The starting design was a 74-residue minibinder, modelled with two of its helices lying against a bacterial nucleotidyltransferase domain protein.

Target sequence: MNNIIQQTQETICTYFYTRPVARVWLFGSVARGESEPGDIDLLLELDKGVSLFDFTRFKLELEAVLNKKVDLVSSNGVSPHIKPFIDQDKQLIYERETGR

Starting design: MREKIVAVLNRYWNEYQELPEGGYERGRLYGSVAEAYFKAEKAGEDPAAAALKALYSTHLAKVRKEVEEVIAAA

Computed backbone of the complex, before any changes:
Amino acid sequence: MNNIIQQTQETICTYFYTRPVARVWLFGSVARGESEPGDIDLLLELDKGVSLFDFTRFKLELEAVLNKKVDLVSSNGVSPHIKPFIDQDKQLIYERETGR
Amino acid sequence: MREKIVAVLNRYWNEYQELPEGGYERGRLYGSVAEAYFKAEKAGEDPAAAALKALYSTHLAKVRKEVEEVIAAA
Repeated sequence: MNNIIQQTQETICTYFYTRPVARVWLFGSVARGESEPGDIDLLLELDKGVSLFDFTRFKLELEAVLNKKVDLVSSNGVSPHIKPFIDQDKQLIYERETGR
Repeated sequence: MREKIVAVLNRYWNEYQELPEGGYERGRLYGSVAEAYFKAEKAGEDPAAAALKALYSTHLAKVRKEVEEVIAAA
């Protein structure tokens, strides 16, 4: 159980290491530790200039690697009404190294 | 045609990203349209038709009209 969760987070980190994404948070049911979570929900802080098709490619490529449904949310796209709920359960799982 | 459809969708995506409160649902709708395009393209199907079909399930009327115009001009 813990090994599978750790492998999932390692896969996500490895995936984003070369991509124009500054930070990734896990949120939703998986972040809350629910025993049969739905989709993997990720909040992304995107670099400037990331296109819609780049963003969509991240989703589709991650789904292929993880063999699970993935829901990606841009941090700029989170409404103030929803933001507190995401902020309550979000868990930082990837952050680009300073200077990159 | 691909370049023109991508340009329209990216323009709306970029405009959305400049809004201070953003529209969470709007961003997800743009994403779903791009996904439909991308998946149809990979499957060897008609990506522009797939994007337009996805747009008809939304209330993004301005985006839909622009995509319709691109398709009609091809």

All structures and binding outcomes described here were computed, and none came from an assay.

On the binder's first helix, Val6, Leu9, Asn10 and Trp13 lined the target's stretch from Val50 to Phe55. On the second, Ala34 sat against the target's Leu52, Phe53 and Thr56, while Glu35 and Phe38 of the binder reached along the same target helix to Leu60. Each mutant was made from the running best and compared with it.

## Mutant 1: Gly23 to His

With Gly23 changed to His, the binder was predicted to match the running best. Glycine on the second helix only grazed the target's Gly77, and histidine did no more, so the added ring found no real partner. Gly23 stayed.

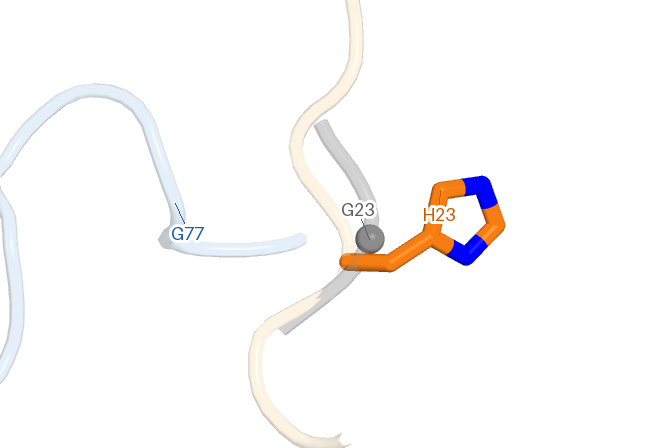
Gly23 to His beside the target's Gly77, with the old residue in gray, the new one in orange and the target in blue. Each close-up shows one of several predicted models, with close polar atoms joined by dashes; some don't hold up in repeat predictions, and the text doesn't count them.

## Mutant 2: Phe38 to Leu

The Phe38 to Leu mutant was predicted to be a far better binder than the running best. Phenylalanine on the second helix had rested against the target's Arg57 and Leu60. Leucine kept both and also met Phe53 and Thr56, which suggested that a compact, branched side chain fitted this helical surface better than a flat ring. Leu38 was carried forward.

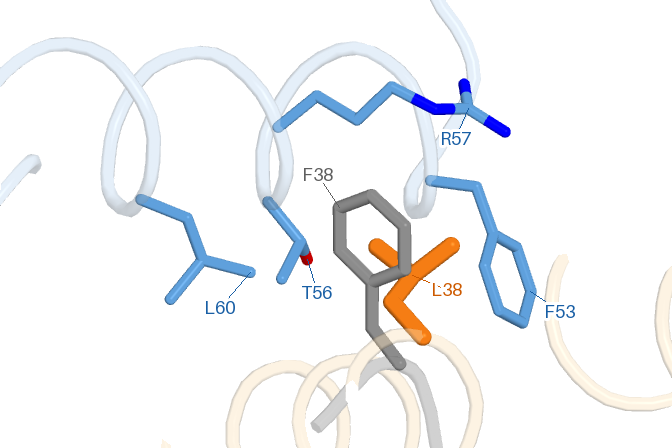
Phe38 to Leu, with the target's Phe53, Thr56, Arg57 and Leu60.

## Mutant 3: Asn14 to Gln

The Asn14 to Gln form gripped the target more tightly in the model. Asparagine on the first helix had no lasting contact, whereas glutamine formed a hydrogen bond to the backbone of the target's Val50. The extra methylene probably brought the same amide group within reach of that loop. Gln14 was kept.

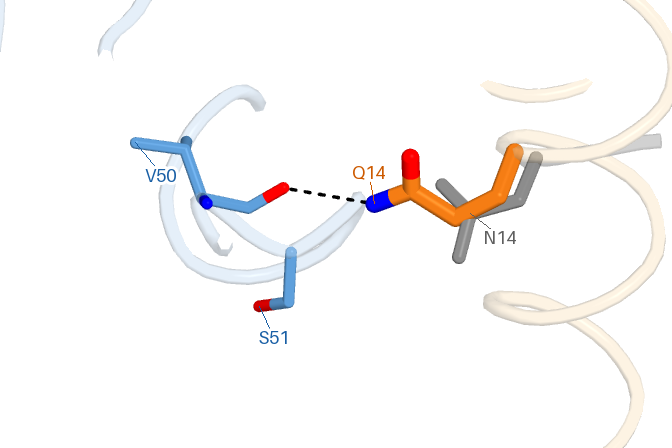
Asn14 to Gln, with the target's Val50 and Ser51.

## Mutant 4: Glu35 to Pro

As far as predicted binding went, Glu35 to Pro was detrimental. Glutamate had formed a salt bridge with the target's Lys59 and leaned on Leu60, though it lay near the like charge of Glu63. Proline exchanged all this for contact with the target's Thr56.

The binder also shifted: its Leu29 and Tyr30 gained contacts, but its Gln14 and Gln17 lost their hydrogen bonds. Proline lacks glutamate's reach and has no backbone NH, so it may also have strained the second helix. Glu35 stayed.

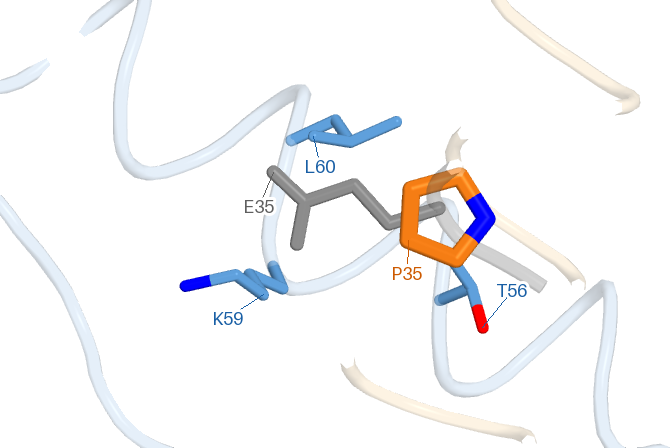
Glu35 to Pro, with the target's Thr56, Lys59 and Leu60.

## Mutant 5: Arg11 to Lys

The computed binding outlook for Arg11 to Lys was negative. Neither side chain on the first helix made steady contact with the target, and the only change elsewhere was a new contact between the binder's Gln17 and the target's Asn76. The contacts did not explain the result. Arg11 was retained.

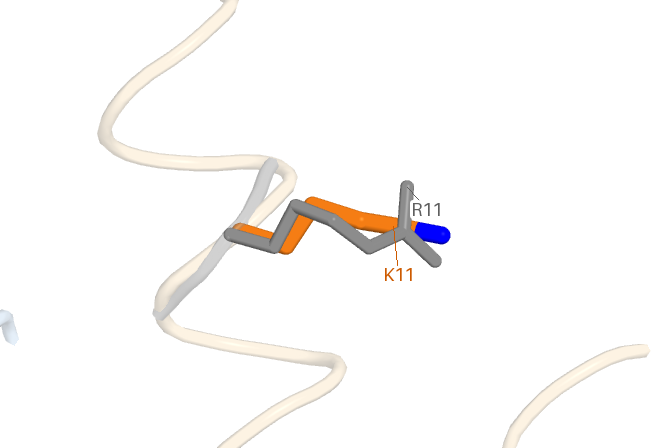
Arg11 to Lys, with no target residue close enough to be drawn.

## Mutant 6: Tyr30 to Leu

With Tyr30 changed to Leu, the binder was expected to outperform the running best. Tyrosine on the second helix had lain against the target's Leu52, which leucine merely brushed. Elsewhere, the binder's Tyr24 settled against the target's Gly77, and its Trp13 lost touch with the target's Leu46. Removing the bulky ring may have let the binder seat differently, but the contacts offered no clear reason for the gain. Leu30 was carried forward.

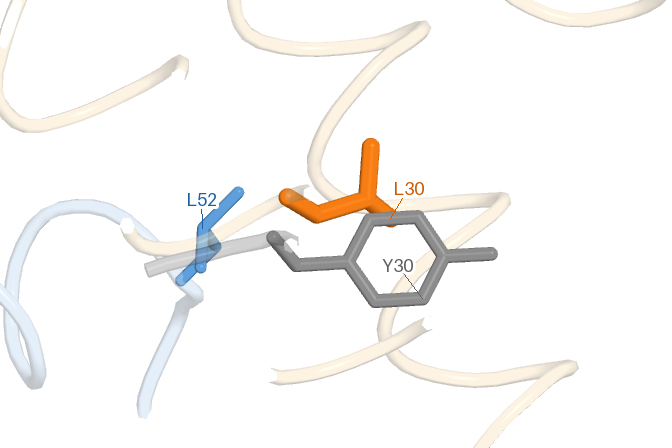
Tyr30 to Leu, with the target's Leu52.

## Mutant 7: Arg28 to Thr

The Arg28 to Thr mutant was modelled to be as good a binder as the running best. Arginine on the second helix had formed a salt bridge with Asp71 on a target strand. Threonine had no steady partner, and the binder's Tyr24 also came away from the target's Gly77. The bridge seemed to add little, perhaps because pairing charges costs them favorable interactions with water. Arg28 remained.

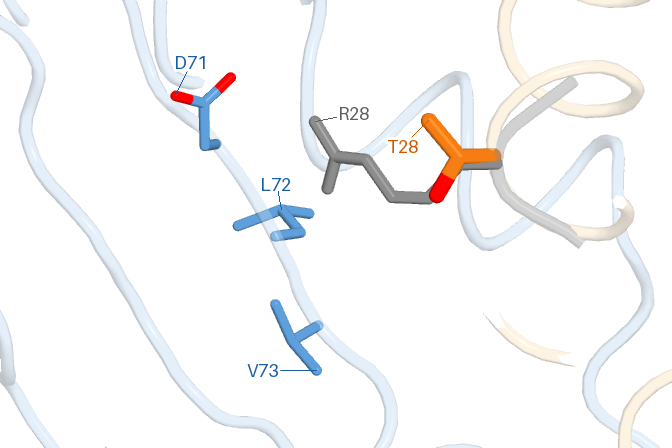
Arg28 to Thr, with the target's Asp71, Leu72 and Val73.

## Mutant 8: Ala34 to Phe

The Ala34 to Phe form was predicted to grip the target far less tightly. Phenylalanine touched the same target residues as alanine: Leu52, Phe53 and Thr56. However, the binder's Val6, Leu9 and Tyr37 all lost their hold on the target's Phe53, and new contacts by its Trp13 and Tyr24 did not compensate. The ring probably acted as a wedge where there was room for little more than a methyl group. Ala34 stayed.

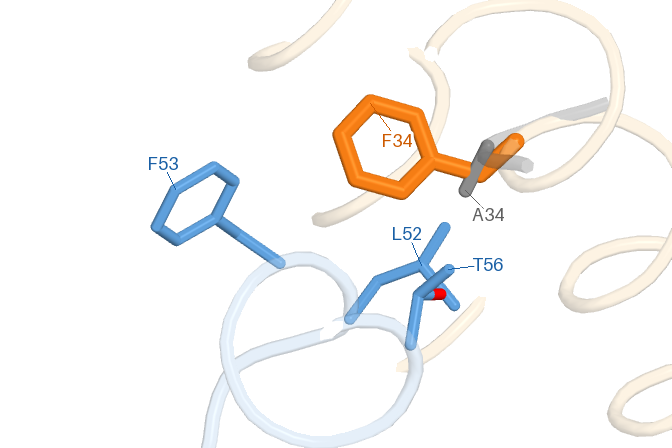
Ala34 to Phe, with the target's Leu52, Phe53 and Thr56.

## Mutant 9: Gly31 to Ile

For computed binding, Gly31 to Ile was beneficial. Glycine on the second helix had only skimmed the target's Leu52 and Thr56. Isoleucine reached the target's Phe55, and the binder's Leu30 closed onto the target's Leu52, although its Tyr24 slipped off the target's Gly77. The new side chain likely filled a hydrophobic gap, and replacing flexible glycine may have steadied the helix. Ile31 joined the running best.

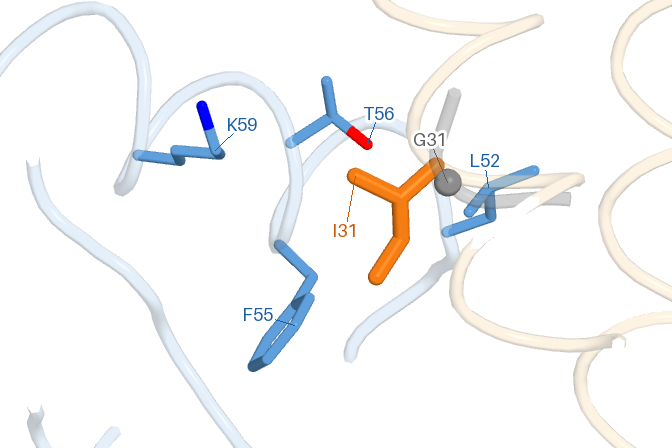
Gly31 to Ile, with the target's Leu52, Phe55, Thr56 and Lys59.

## Mutant 10: Leu29 to Asp

The predicted binding outlook for Leu29 to Asp was neutral. Neither residue at this second-helix position engaged the target steadily, which was probably why the interface tolerated a swap from hydrophobic to charged. Leu29 was left in place.

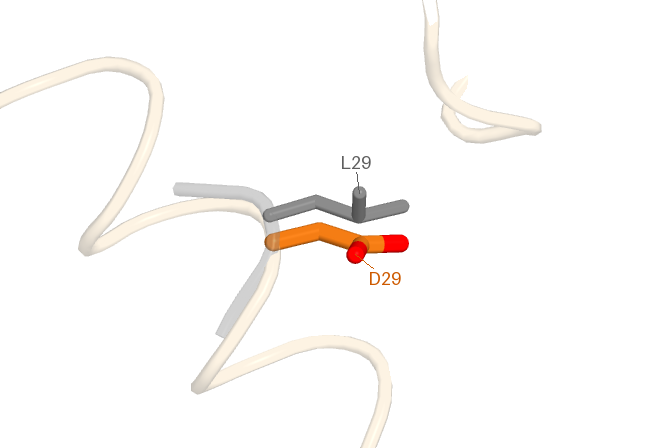
Leu29 to Asp, with no target residue near enough to be shown.

## Mutant 11: Glu35 to Asp

When Glu35 was changed to Asp, the running best remained the better predicted binder. Aspartate kept the salt bridge to the target's Lys59 and avoided Glu63, but gave up glutamate's contacts with Thr56 and Leu60. The binder's Gln17 also parted from the target's Gly77. Since proline had likewise lost the target's Leu60, the position seemed to need length, with charge alone being insufficient. Glu35 was retained.

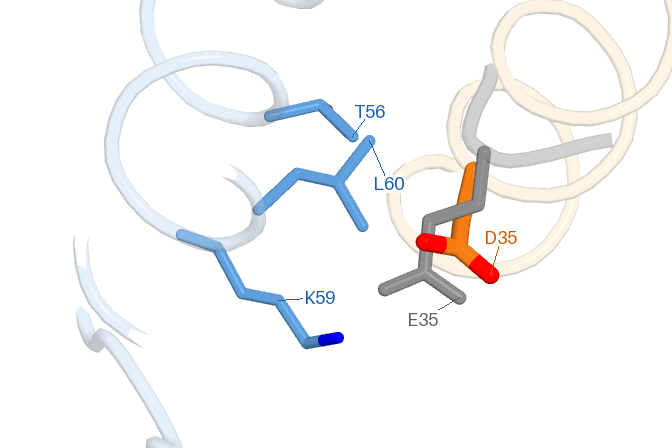
Glu35 to Asp, with the target's Thr56, Lys59 and Leu60.

## Mutant 12: Asn10 to Leu

The Asn10 to Leu mutant was computed to be a far worse binder than the running best. Asparagine on the first helix had touched the target's Ser51 and hydrogen-bonded to the backbone of Leu52. Leucine lay against the target's Leu52 and Phe53 but could not make that bond, and the binder's Gln14 and Gln17 lost their hydrogen bonds too. The small amide appeared to hold this helix in register. Asn10 stayed.

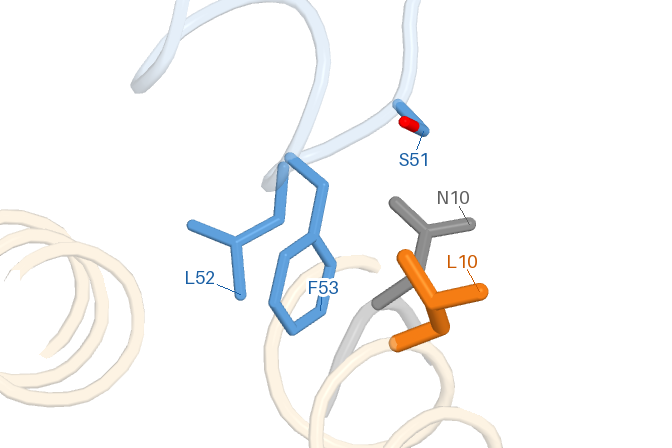
Asn10 to Leu, with the target's Ser51, Leu52 and Phe53.

## Mutant 13: Ala34 to Asn

The Ala34 to Asn form held the target far less tightly in the prediction. Asparagine kept alanine's neighbors and even added a hydrogen bond to the target's Thr56. Yet the binder's Leu9 and Leu30 lost contact with the target's Phe53 and Leu52, respectively. With both a polar and an aromatic replacement faring badly, size was the likeliest shared problem. Ala34 was again retained.

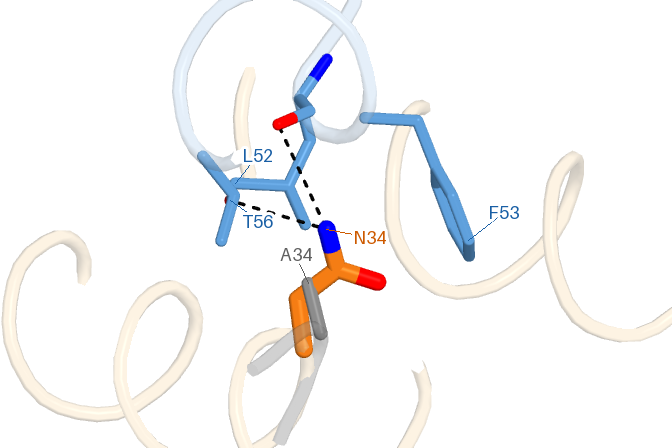
Ala34 to Asn, with the target's Leu52, Phe53 and Thr56.

## Mutant 14: Gln17 to Asn

As far as modelled binding went, Gln17 to Asn was neutral. Glutamine, late in the first helix, had hydrogen-bonded to the target's Ser74 and rested on Gly77. The shorter asparagine kept only the latter contact, suggesting that this hydrogen bond contributed little. Gln17 remained.

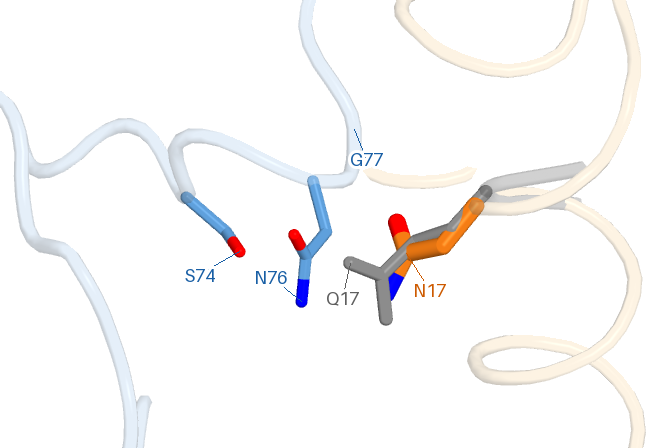
Gln17 to Asn, with the target's Ser74, Asn76 and Gly77.

## Mutant 15: Trp13 to Phe

For Trp13 to Phe, the predicted binding outlook was negative. Tryptophan on the first helix had spanned the target's Ser51, Leu52 and Phe55, while phenylalanine reached only Leu52. The binder's Asn10 and Gln17 also lost their packing against the target's Ser51 and Gly77. The smaller ring apparently could not cover the same surface as the indole. Trp13 stayed.

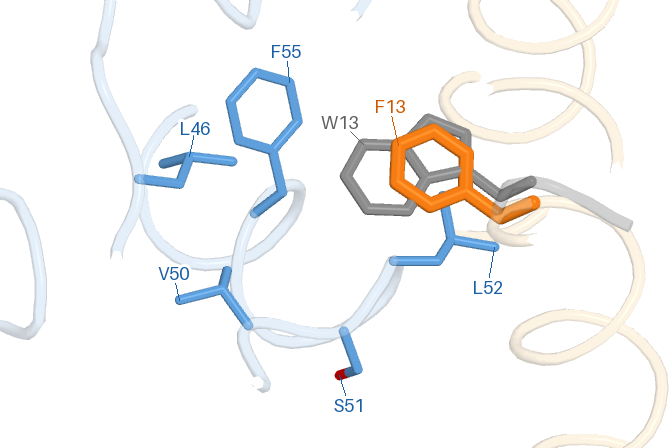
Trp13 to Phe, with the target's Leu46, Val50, Ser51, Leu52 and Phe55.

## Mutant 16: Glu21 to His

With Glu21 changed to His, the binder was expected to equal the running best. Glutamate, in the loop between the two helices, had hydrogen-bonded to the target's His81, whereas histidine only brushed the target's Pro80. That loop bond seemed dispensable, and the mutation was not carried forward.

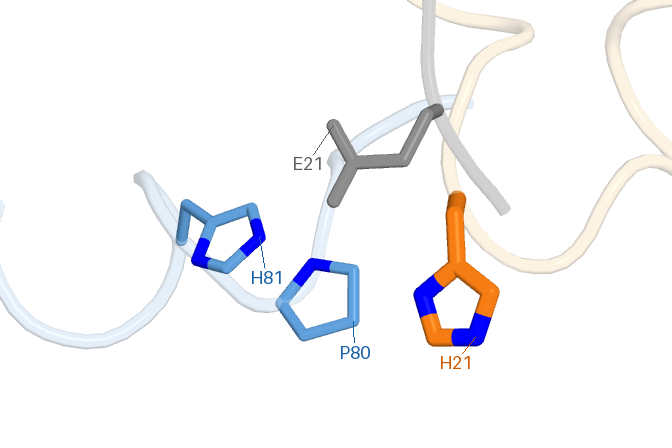
Glu21 to His, with the target's Pro80 and His81.

## The resulting design

The overall best design combined Phe38 to Leu, Asn14 to Gln, Tyr30 to Leu and Gly31 to Ile. It was predicted to bind far better than the start, with a confidently modelled interface.

Final sequence: MREKIVAVLNRYWQEYQELPEGGYERGRLLISVAEAYLKAEKAGEDPAAAALKALYSTHLAKVRKEVEEVIAAA

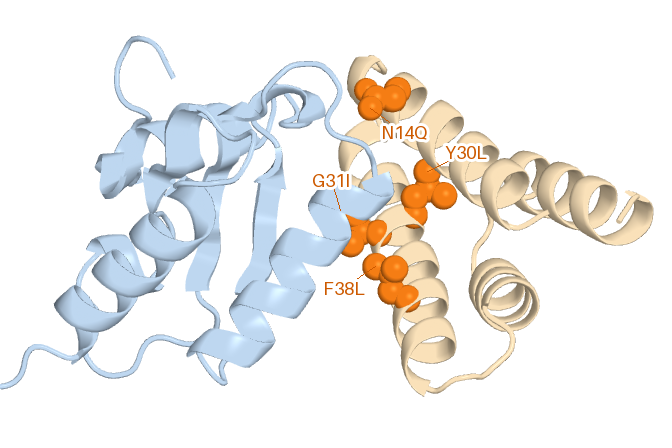
The whole final complex, with the target in pale blue, the binder in pale orange and the side chains that differ from the start as orange spheres.

The predictions favored a binder that fitted closely around the target's helical patch of Leu52, Phe53, Phe55, Thr56 and Leu60. On the binder's second helix, that meant a small alanine at 34, branched hydrophobic side chains at 30, 31 and 38, and a glutamate at 35 long enough to pack while pairing with the target's Lys59. On the first helix, they favored a broad tryptophan at 13 and amides that reached the target's backbone, asparagine at 10 and glutamine at 14. The binder's Val6, Leu9 and Tyr37 also met the target's Phe53, though none was varied.

The polar contacts at binder positions 17, 21 and 28 could each be given up without predicted cost, and positions 23 and 29 tolerated the changes tried. The mutations to avoid most, by these predictions, were added bulk at 34 and a hydrophobic replacement for the amide at 10. Proline or aspartate at 35 and a smaller ring at 13 were also disfavored, as was lysine at 11, for no evident reason.